Biochemist: A tryptophan on one of the strands stands out at this site on the Hint domain-containing protein from unclassified Frigidibacter. Here are the two chains.

Target: MNFDLMRFTTENISPASTRPITAPPTAPVGPADRKDSVWSLPGLCWNANVMTSFGALPVQVLRQHDPLRLDDGQIRRIAWIDKVQLDEGFLASFPDAQPILIRAGALGPGLPARDMTVSPAQKVQSRMMNFSTEVRAARELIGRPGVMRKPETIVTYYLFHCGQPACVQAEGVTLQTAP

Starting minibinder, 75 residues: MREEREESEFEREIEALSRRLIYLIPEYRREPSPELKLRILRYFSMLLRFFPPESREELREIFEEIFESRARRRR

In silico complex, binder last:
Amino acid sequence: MNFDLMRFTTENISPASTRPITAPPTAPVGPADRKDSVWSLPGLCWNANVMTSFGALPVQVLRQHDPLRLDDGQIRRIAWIDKVQLDEGFLASFPDAQPILIRAGALGPGLPARDMTVSPAQKVQSRMMNFSTEVRAARELIGRPGVMRKPETIVTYYLFHCGQPACVQAEGVTLQTAP
Amino acid sequence: MREEREESEFEREIEALSRRLIYLIPEYRREPSPELKLRILRYFSMLLRFFPPESREELREIFEEIFESRARRRR
Repeated sequence: MNFDLMRFTTENISPASTRPITAPPTAPVGPADRKDSVWSLPGLCWNANVMTSFGALPVQVLRQHDPLRLDDGQIRRIAWIDKVQLDEGFLASFPDAQPILIRAGALGPGLPARDMTVSPAQKVQSRMMNFSTEVRAARELIGRPGVMRKPETIVTYYLFHCGQPACVQAEGVTLQTAP
Repeated sequence: MREEREESEFEREIEALSRRLIYLIPEYRREPSPELKLRILRYFSMLLRFFPPESREELREIFEEIFESRARRRR
């Protein structure tokens, strides 16, 4: 509830915490209560090309109402698009927000068509090692050849949806979007 | 002291950001959306800048509970 946030902010004044931190754990917190943050906002980084009815356009030039071409050929207009910039301080505190690089061909033959960088929470369609095709968050694909965390000092994620669930295409890769 | 005056200015900014978050969080829990999540995240990232790195772990944990609607999209 909001009491915890209010108590924390009144007790922990920047420019320096004079309160001793709780003793650092000498061992990891118990297995059932791991504290690792999981970044949950999807998104594409600069220069990822998204398929529209006008052809592939870089994500940073897309606007609300632009007509995206879905993976099944249907056209859906962007209902909402925005971006978030994560600076070095934020990324130091939330390293799981660091982007994932997906090299050309890492998700299947010719997919993506070019290297692209995405949010670790971005759900992408991928050909799995057993040749099945599945949708996975990009972080779940780390360890495959060509898929790796690419730490940055600053990252911007562009995120959007079409007002309803829609499978759009970036660099030929099917991405899930939803409101 | 001069340090006390600067802390008062920080406290006012922290309080303002916290109030915006407290207003938005119930709305997000009632009807989650990426729009609201991004707005909440923006205020949270601004709030983080007022705390030294060693304090940010506790603030992160508090914030995880908000987005922990993860499990059930709880109401």

How do they meet?

Structural biologist: All structures and changes in binding here come from computer prediction, not experiment. The binder's second helix lies across that tryptophan, target W80, and reaches target F90, while its first and third helices touch the target's N-terminal region. Each mutant is compared with the parent, the best binder so far.

Biochemist: What does P34N do?

Structural biologist: The modelled interaction gets stronger, so this becomes the parent. At the start of helix 2, proline packs against target W80 and P179. In a shifted pose, asparagine rests on target P42 and hydrogen-bonds to the backbone of target A178. Proline has no donor for such a bond, which may explain the gain.

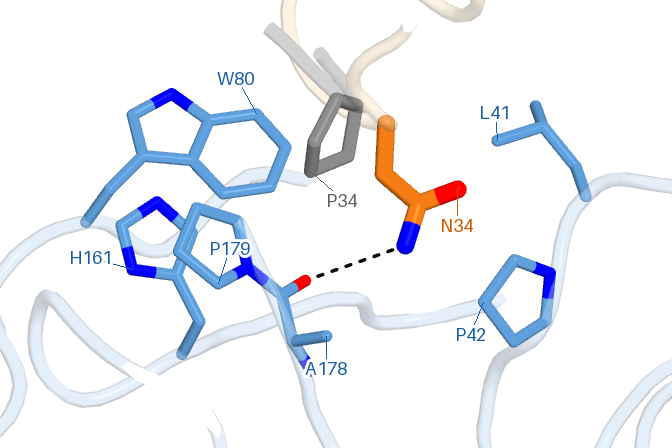
P34N near target P42, W80, A178 and P179, with the old side chain gray, the new one orange and target residues blue. Only one of the repeated predictions is pictured each time, with dashes for its possible hydrogen bonds; only those that persist from model to model count as bonds in the text.

Biochemist: And R72L?

Structural biologist: It ranks about level and is not kept. Neither side chain makes steady target contact from this tail position, though the pose shifts and binder L48 leaves target F94.

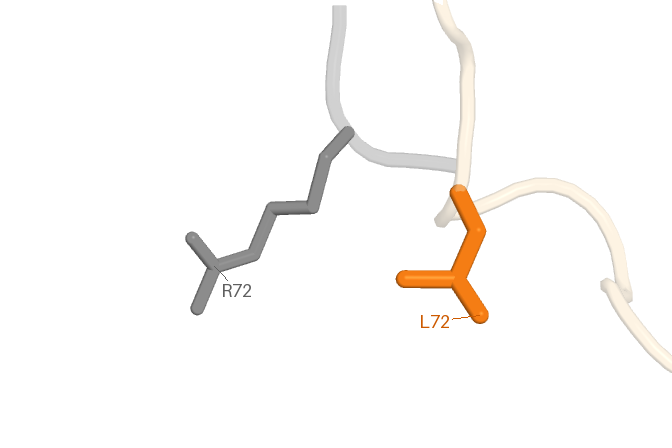
R72L, with no target residue close enough to draw.

Biochemist: How does L38V fare?

Structural biologist: It ranks higher and is carried forward. From helix 2, valine keeps leucine's packing on target L41, W80, V84 and L159, while the contact with target D82 drops out. The shorter hydrophobic side chain may let the binder settle more closely, since binder F63 now reaches target W39 and binder R60 hydrogen-bonds to the backbone of target S93.

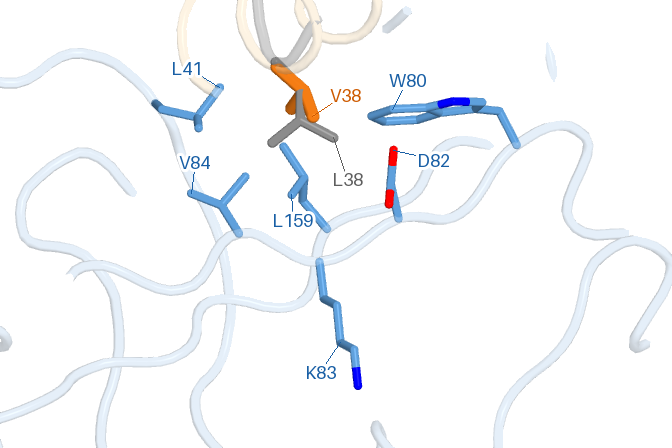
L38V among target L41, W80, D82, V84 and L159.

Biochemist: What about E35D/F51A?

Structural biologist: The pair is predicted to be harmful, so the parent stays. The pose is different, yet aspartate in helix 2 retains glutamate's packing on target W80 and hydrogen bond to target H161. In the following loop, alanine loses phenylalanine's packing on target T9 and I13. Losing the ring is a plausible cause, but neither mutation appears alone.

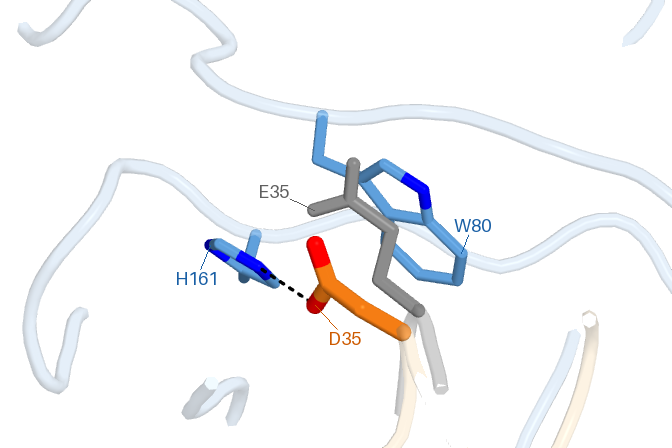
E35D beside target W80 and H161, with the old binder laid onto the new pose.

Biochemist: L21Y/R29H, both in helix 1?

Structural biologist: That mutant is inferior by the score and is dropped. Leucine packs on target L5, whereas tyrosine finds no steady partner, and position 29 has none before or after. The pose shifts and binder F63 loses target W39. The larger, more polar ring may fit poorly, though R29H could contribute.

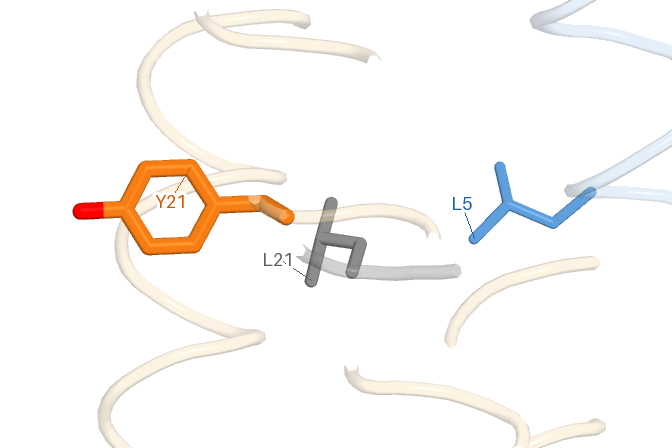
L21Y beside target L5.

Biochemist: What happens with S33N/R56M?

Structural biologist: It ranks far lower and is discarded. In the parent, S33, just before helix 2, only grazes target P179, and R56 in helix 3 brushes target S93. The mutant has no reliable placement on the target, and such light contacts don't explain why.

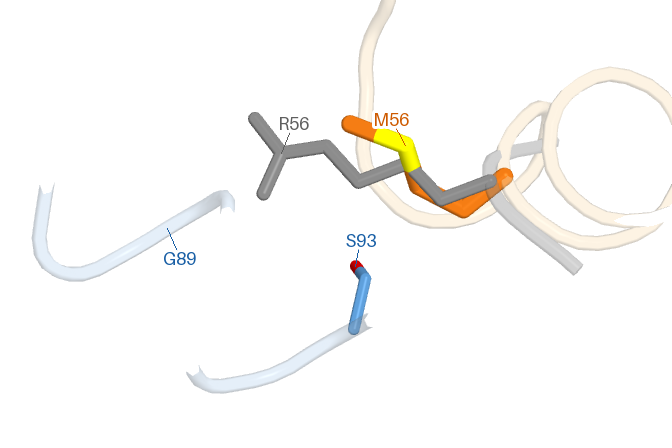
R56M near target G89 and S93, with the mutant laid onto the parent's pose.

Biochemist: And I22Q?

Structural biologist: It is predicted to be harmless, but the parent stays. Glutamine packs on target M6 from helix 1 as isoleucine does, so this contact seems to tolerate a polar side chain. Binder R60 also comes near the like-charged target R34, without evident cost.

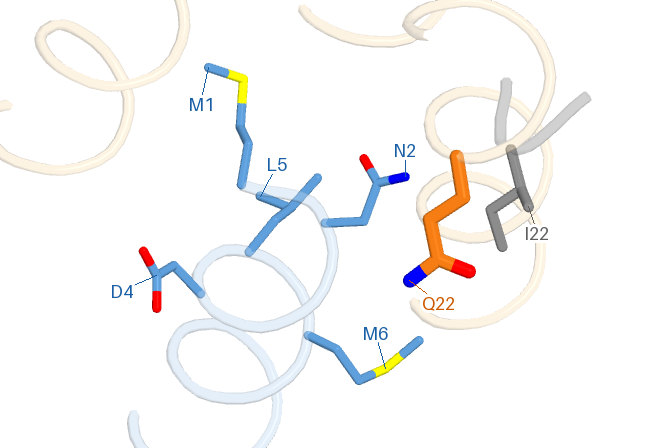
I22Q near target N2, L5 and M6.

Biochemist: What does S45Q give?

Structural biologist: A mutant predicted to bind better, and the new parent. Serine in helix 2 hardly reaches target F90. Glutamine packs on target D87 and F90 and hydrogen-bonds to the backbone of target Q85 and D87. Its length probably bridges a gap, bringing an amide to backbone groups that serine cannot reach.

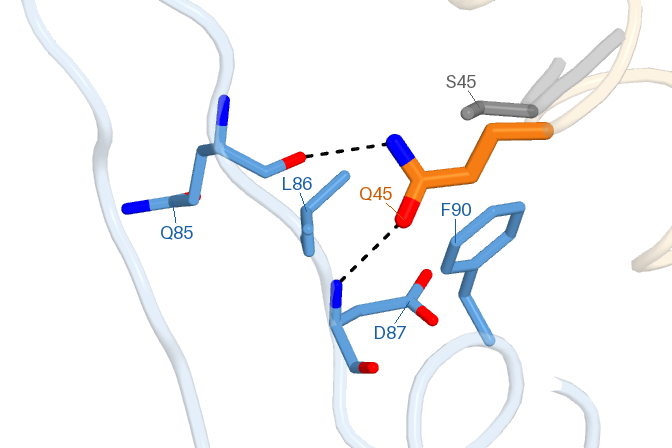
S45Q beside target Q85, L86, D87 and F90.

Biochemist: How about E11Q?

Structural biologist: The score is essentially unchanged, and so is the parent. Glutamate in helix 1 has no steady contact and glutamine only skims target T10, so the charge seems unimportant.

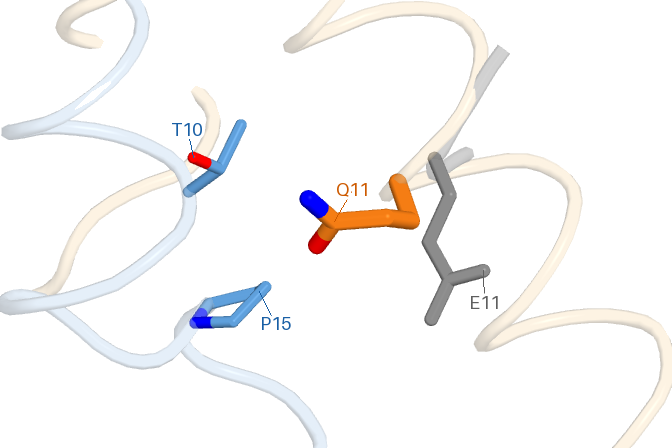
E11Q near target T10 and P15.

Biochemist: And Q45F/R60H?

Structural biologist: The modelled interaction gets much weaker, and the pair is dropped. The binder sits differently: F45 packs around target L41, P42 and W80, while H60 in helix 3 contacts target W80 and H161, abandoning arginine's partner, target F94. Phenylalanine's ring cannot make glutamine's backbone hydrogen bonds, which may matter, but R60H could share responsibility. New contacts alone are no sign of improvement.

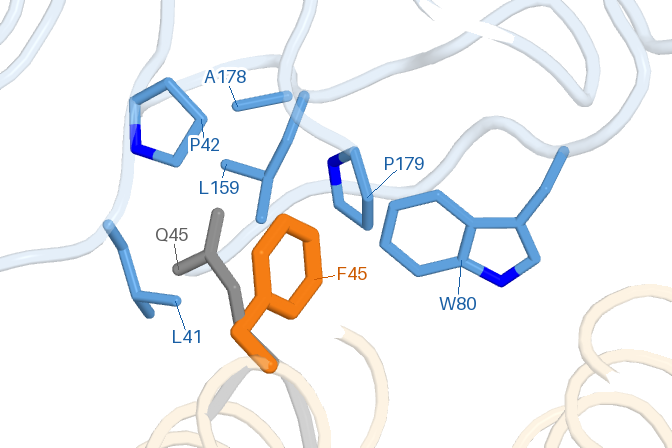
Q45F near target L41, P42, W80 and L159, with the old binder laid onto the new pose.

Biochemist: What about L41I/R42K in helix 2?

Structural biologist: Together they are predicted to be helpful, and both are kept. Leucine packs on target W39, V84, L86 and F90; isoleucine keeps W39 and trades the others for the target's own L41. Lysine preserves arginine's salt bridge to target D82 and hydrogen bond to the target K83 backbone, and adds packing on target V84. Binder N34 also gains a backbone-to-backbone hydrogen bond with target P179. The fit may be snugger, but neither mutation can take sole credit.

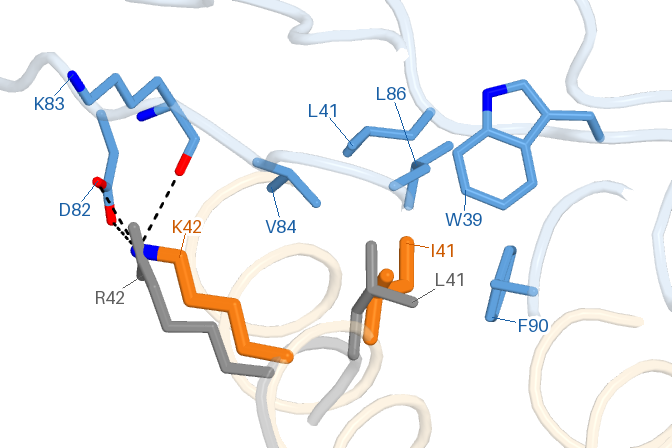
L41I/R42K among target W39, L41, D82, K83 and V84.

Biochemist: E64L?

Structural biologist: It is predicted to bind worse, so glutamate stays. From helix 3, E64 packs on target S37 and hydrogen-bonds to it. Leucine meets target F94 instead, in a different pose, perhaps because a hydrophobic side chain favors another neighborhood.

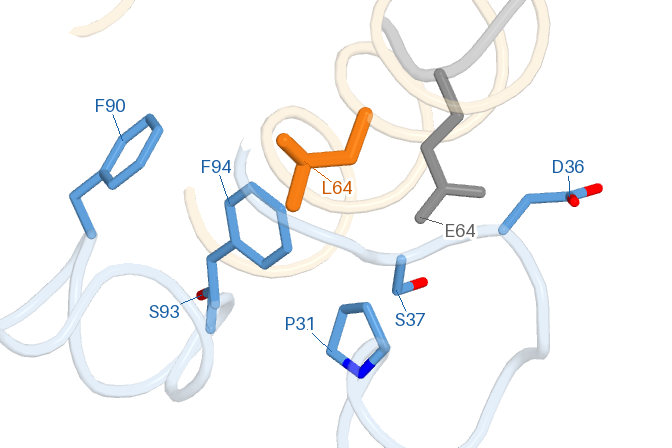
E64L near target S37 and F94.

Biochemist: What does E11Q do in this parent?

Structural biologist: Again the ranking hardly moves, and it is left out. Glutamine now brushes target I13, where glutamate has no steady partner, consistent with a position at the fringe of the interface.

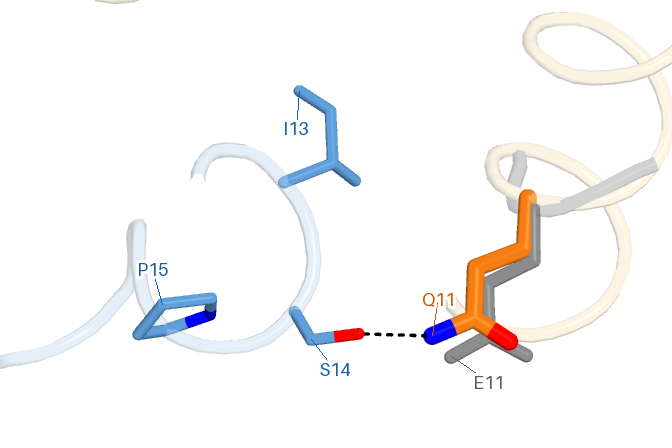
E11Q near target I13, S14 and P15.

Biochemist: And E7L?

Structural biologist: It is neutral by the score and is not adopted. Neither residue engages the target steadily from helix 1, and binder I14 loses target T9 without apparent penalty.

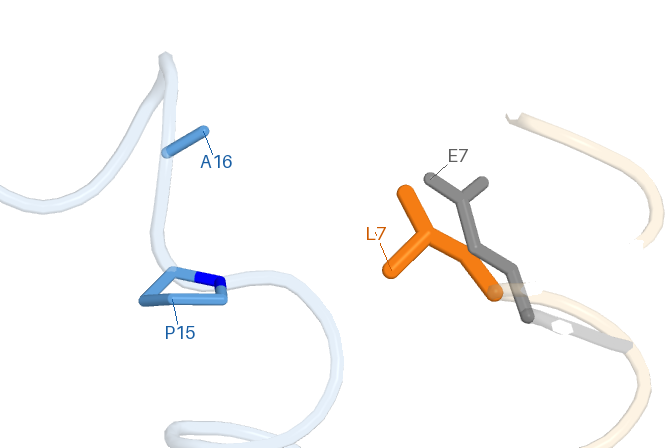
E7L near target P15 and A16.

Biochemist: How does S33M do?

Structural biologist: It is far inferior by the score and is set aside. Serine's slight touch on target P179 disappears and the pose shifts, which hardly explains so large a drop. Both mutants with a larger residue here fare badly, so a small side chain may help seat the start of helix 2.

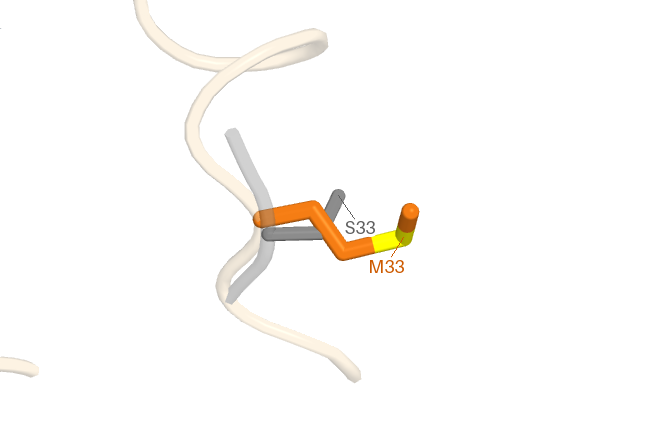
S33M, with the old binder laid onto the new pose and no target residue close enough to draw.

Biochemist: What about R2I?

Structural biologist: The modelled interaction is about as strong, and the parent stays. Neither side chain holds the target from this end of helix 1. Binder E64 trades target S37 for target V38, so its hydrogen bond alone may not explain the E64L result.

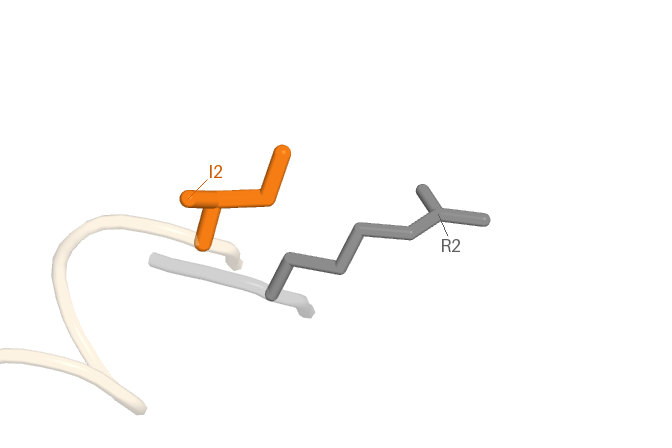
R2I, with the old binder laid onto the new pose and no target residue close enough to draw.

Biochemist: And I66V?

Structural biologist: It ranks much the same and is not kept. Valine in helix 3 packs on target M1, where isoleucine has no steady contact, and the backbone of binder I22 hydrogen-bonds to target N2. These contacts at the target's tip seem to add little.

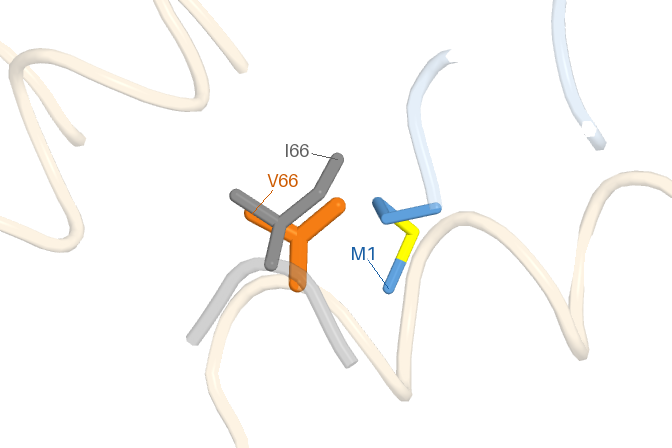
I66V beside target M1.

Biochemist: What does R49N/E64A do?

Structural biologist: It ranks lower, leaving the parent in place. Asparagine in helix 2 loses arginine's salt bridge to target D87, and alanine loses glutamate's hold on target S37. As the pose shifts, binder Q45 also loses its hydrogen bond to the target D87 backbone. Shedding these polar links probably hurts, though the two mutations can't be separated.

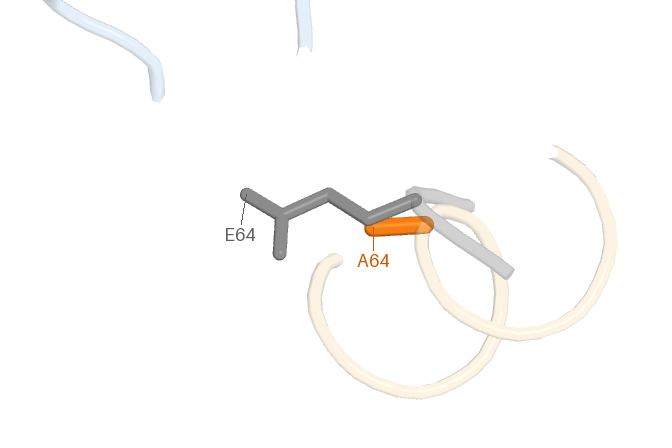
E64A, with the old binder laid onto the new pose and no target residue close enough to draw.

Biochemist: Which design comes out best?

Structural biologist: The one with P34N/L38V/L41I/R42K/S45Q, all in helix 2. It is predicted to bind far better than the start, with a confidently modelled interface.

Its sequence is: MREEREESEFEREIEALSRRLIYLIPEYRREPSNELKVRIIKYFQMLLRFFPPESREELREIFEEIFESRARRRR

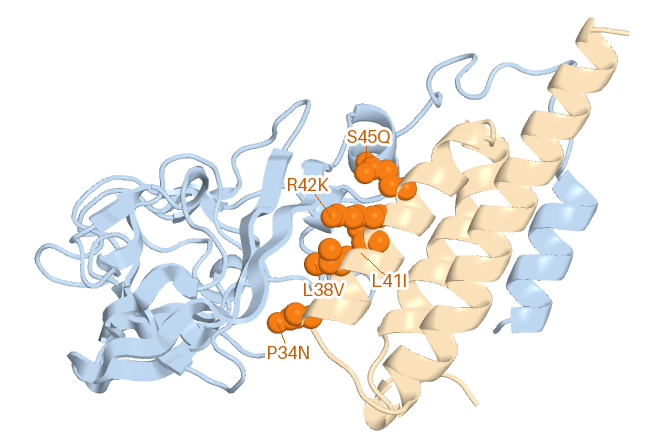
The final complex, with the target pale blue, the binder pale orange and side chains that differ from the start as orange spheres.

Biochemist: So what does this target want from a binder?

Structural biologist: The predictions favor a central helix with compact hydrophobic residues and well-placed polar ones. Binder V38 packs on target L41, W80, V84 and L159, with binder I41 against target W39. Amides at binder 34 and 45 reach the target backbone, and binder E35 hydrogen-bonds to target W80 and H161. Positive charges at binder 42 and 49 pair with target D82 and D87. Around this helix, binder L21, F51 and F63 cover hydrophobic patches at target L5, F8 and W39.

The predictions argue against enlarging binder S33 or putting leucine at 64. Less certainly, since these come from paired mutations, they disfavor aromatic rings at 21 or 45 and shortening F51 or R49. The substitutions at binder 2, 7, 11, 22, 66 and 72 make little predicted difference.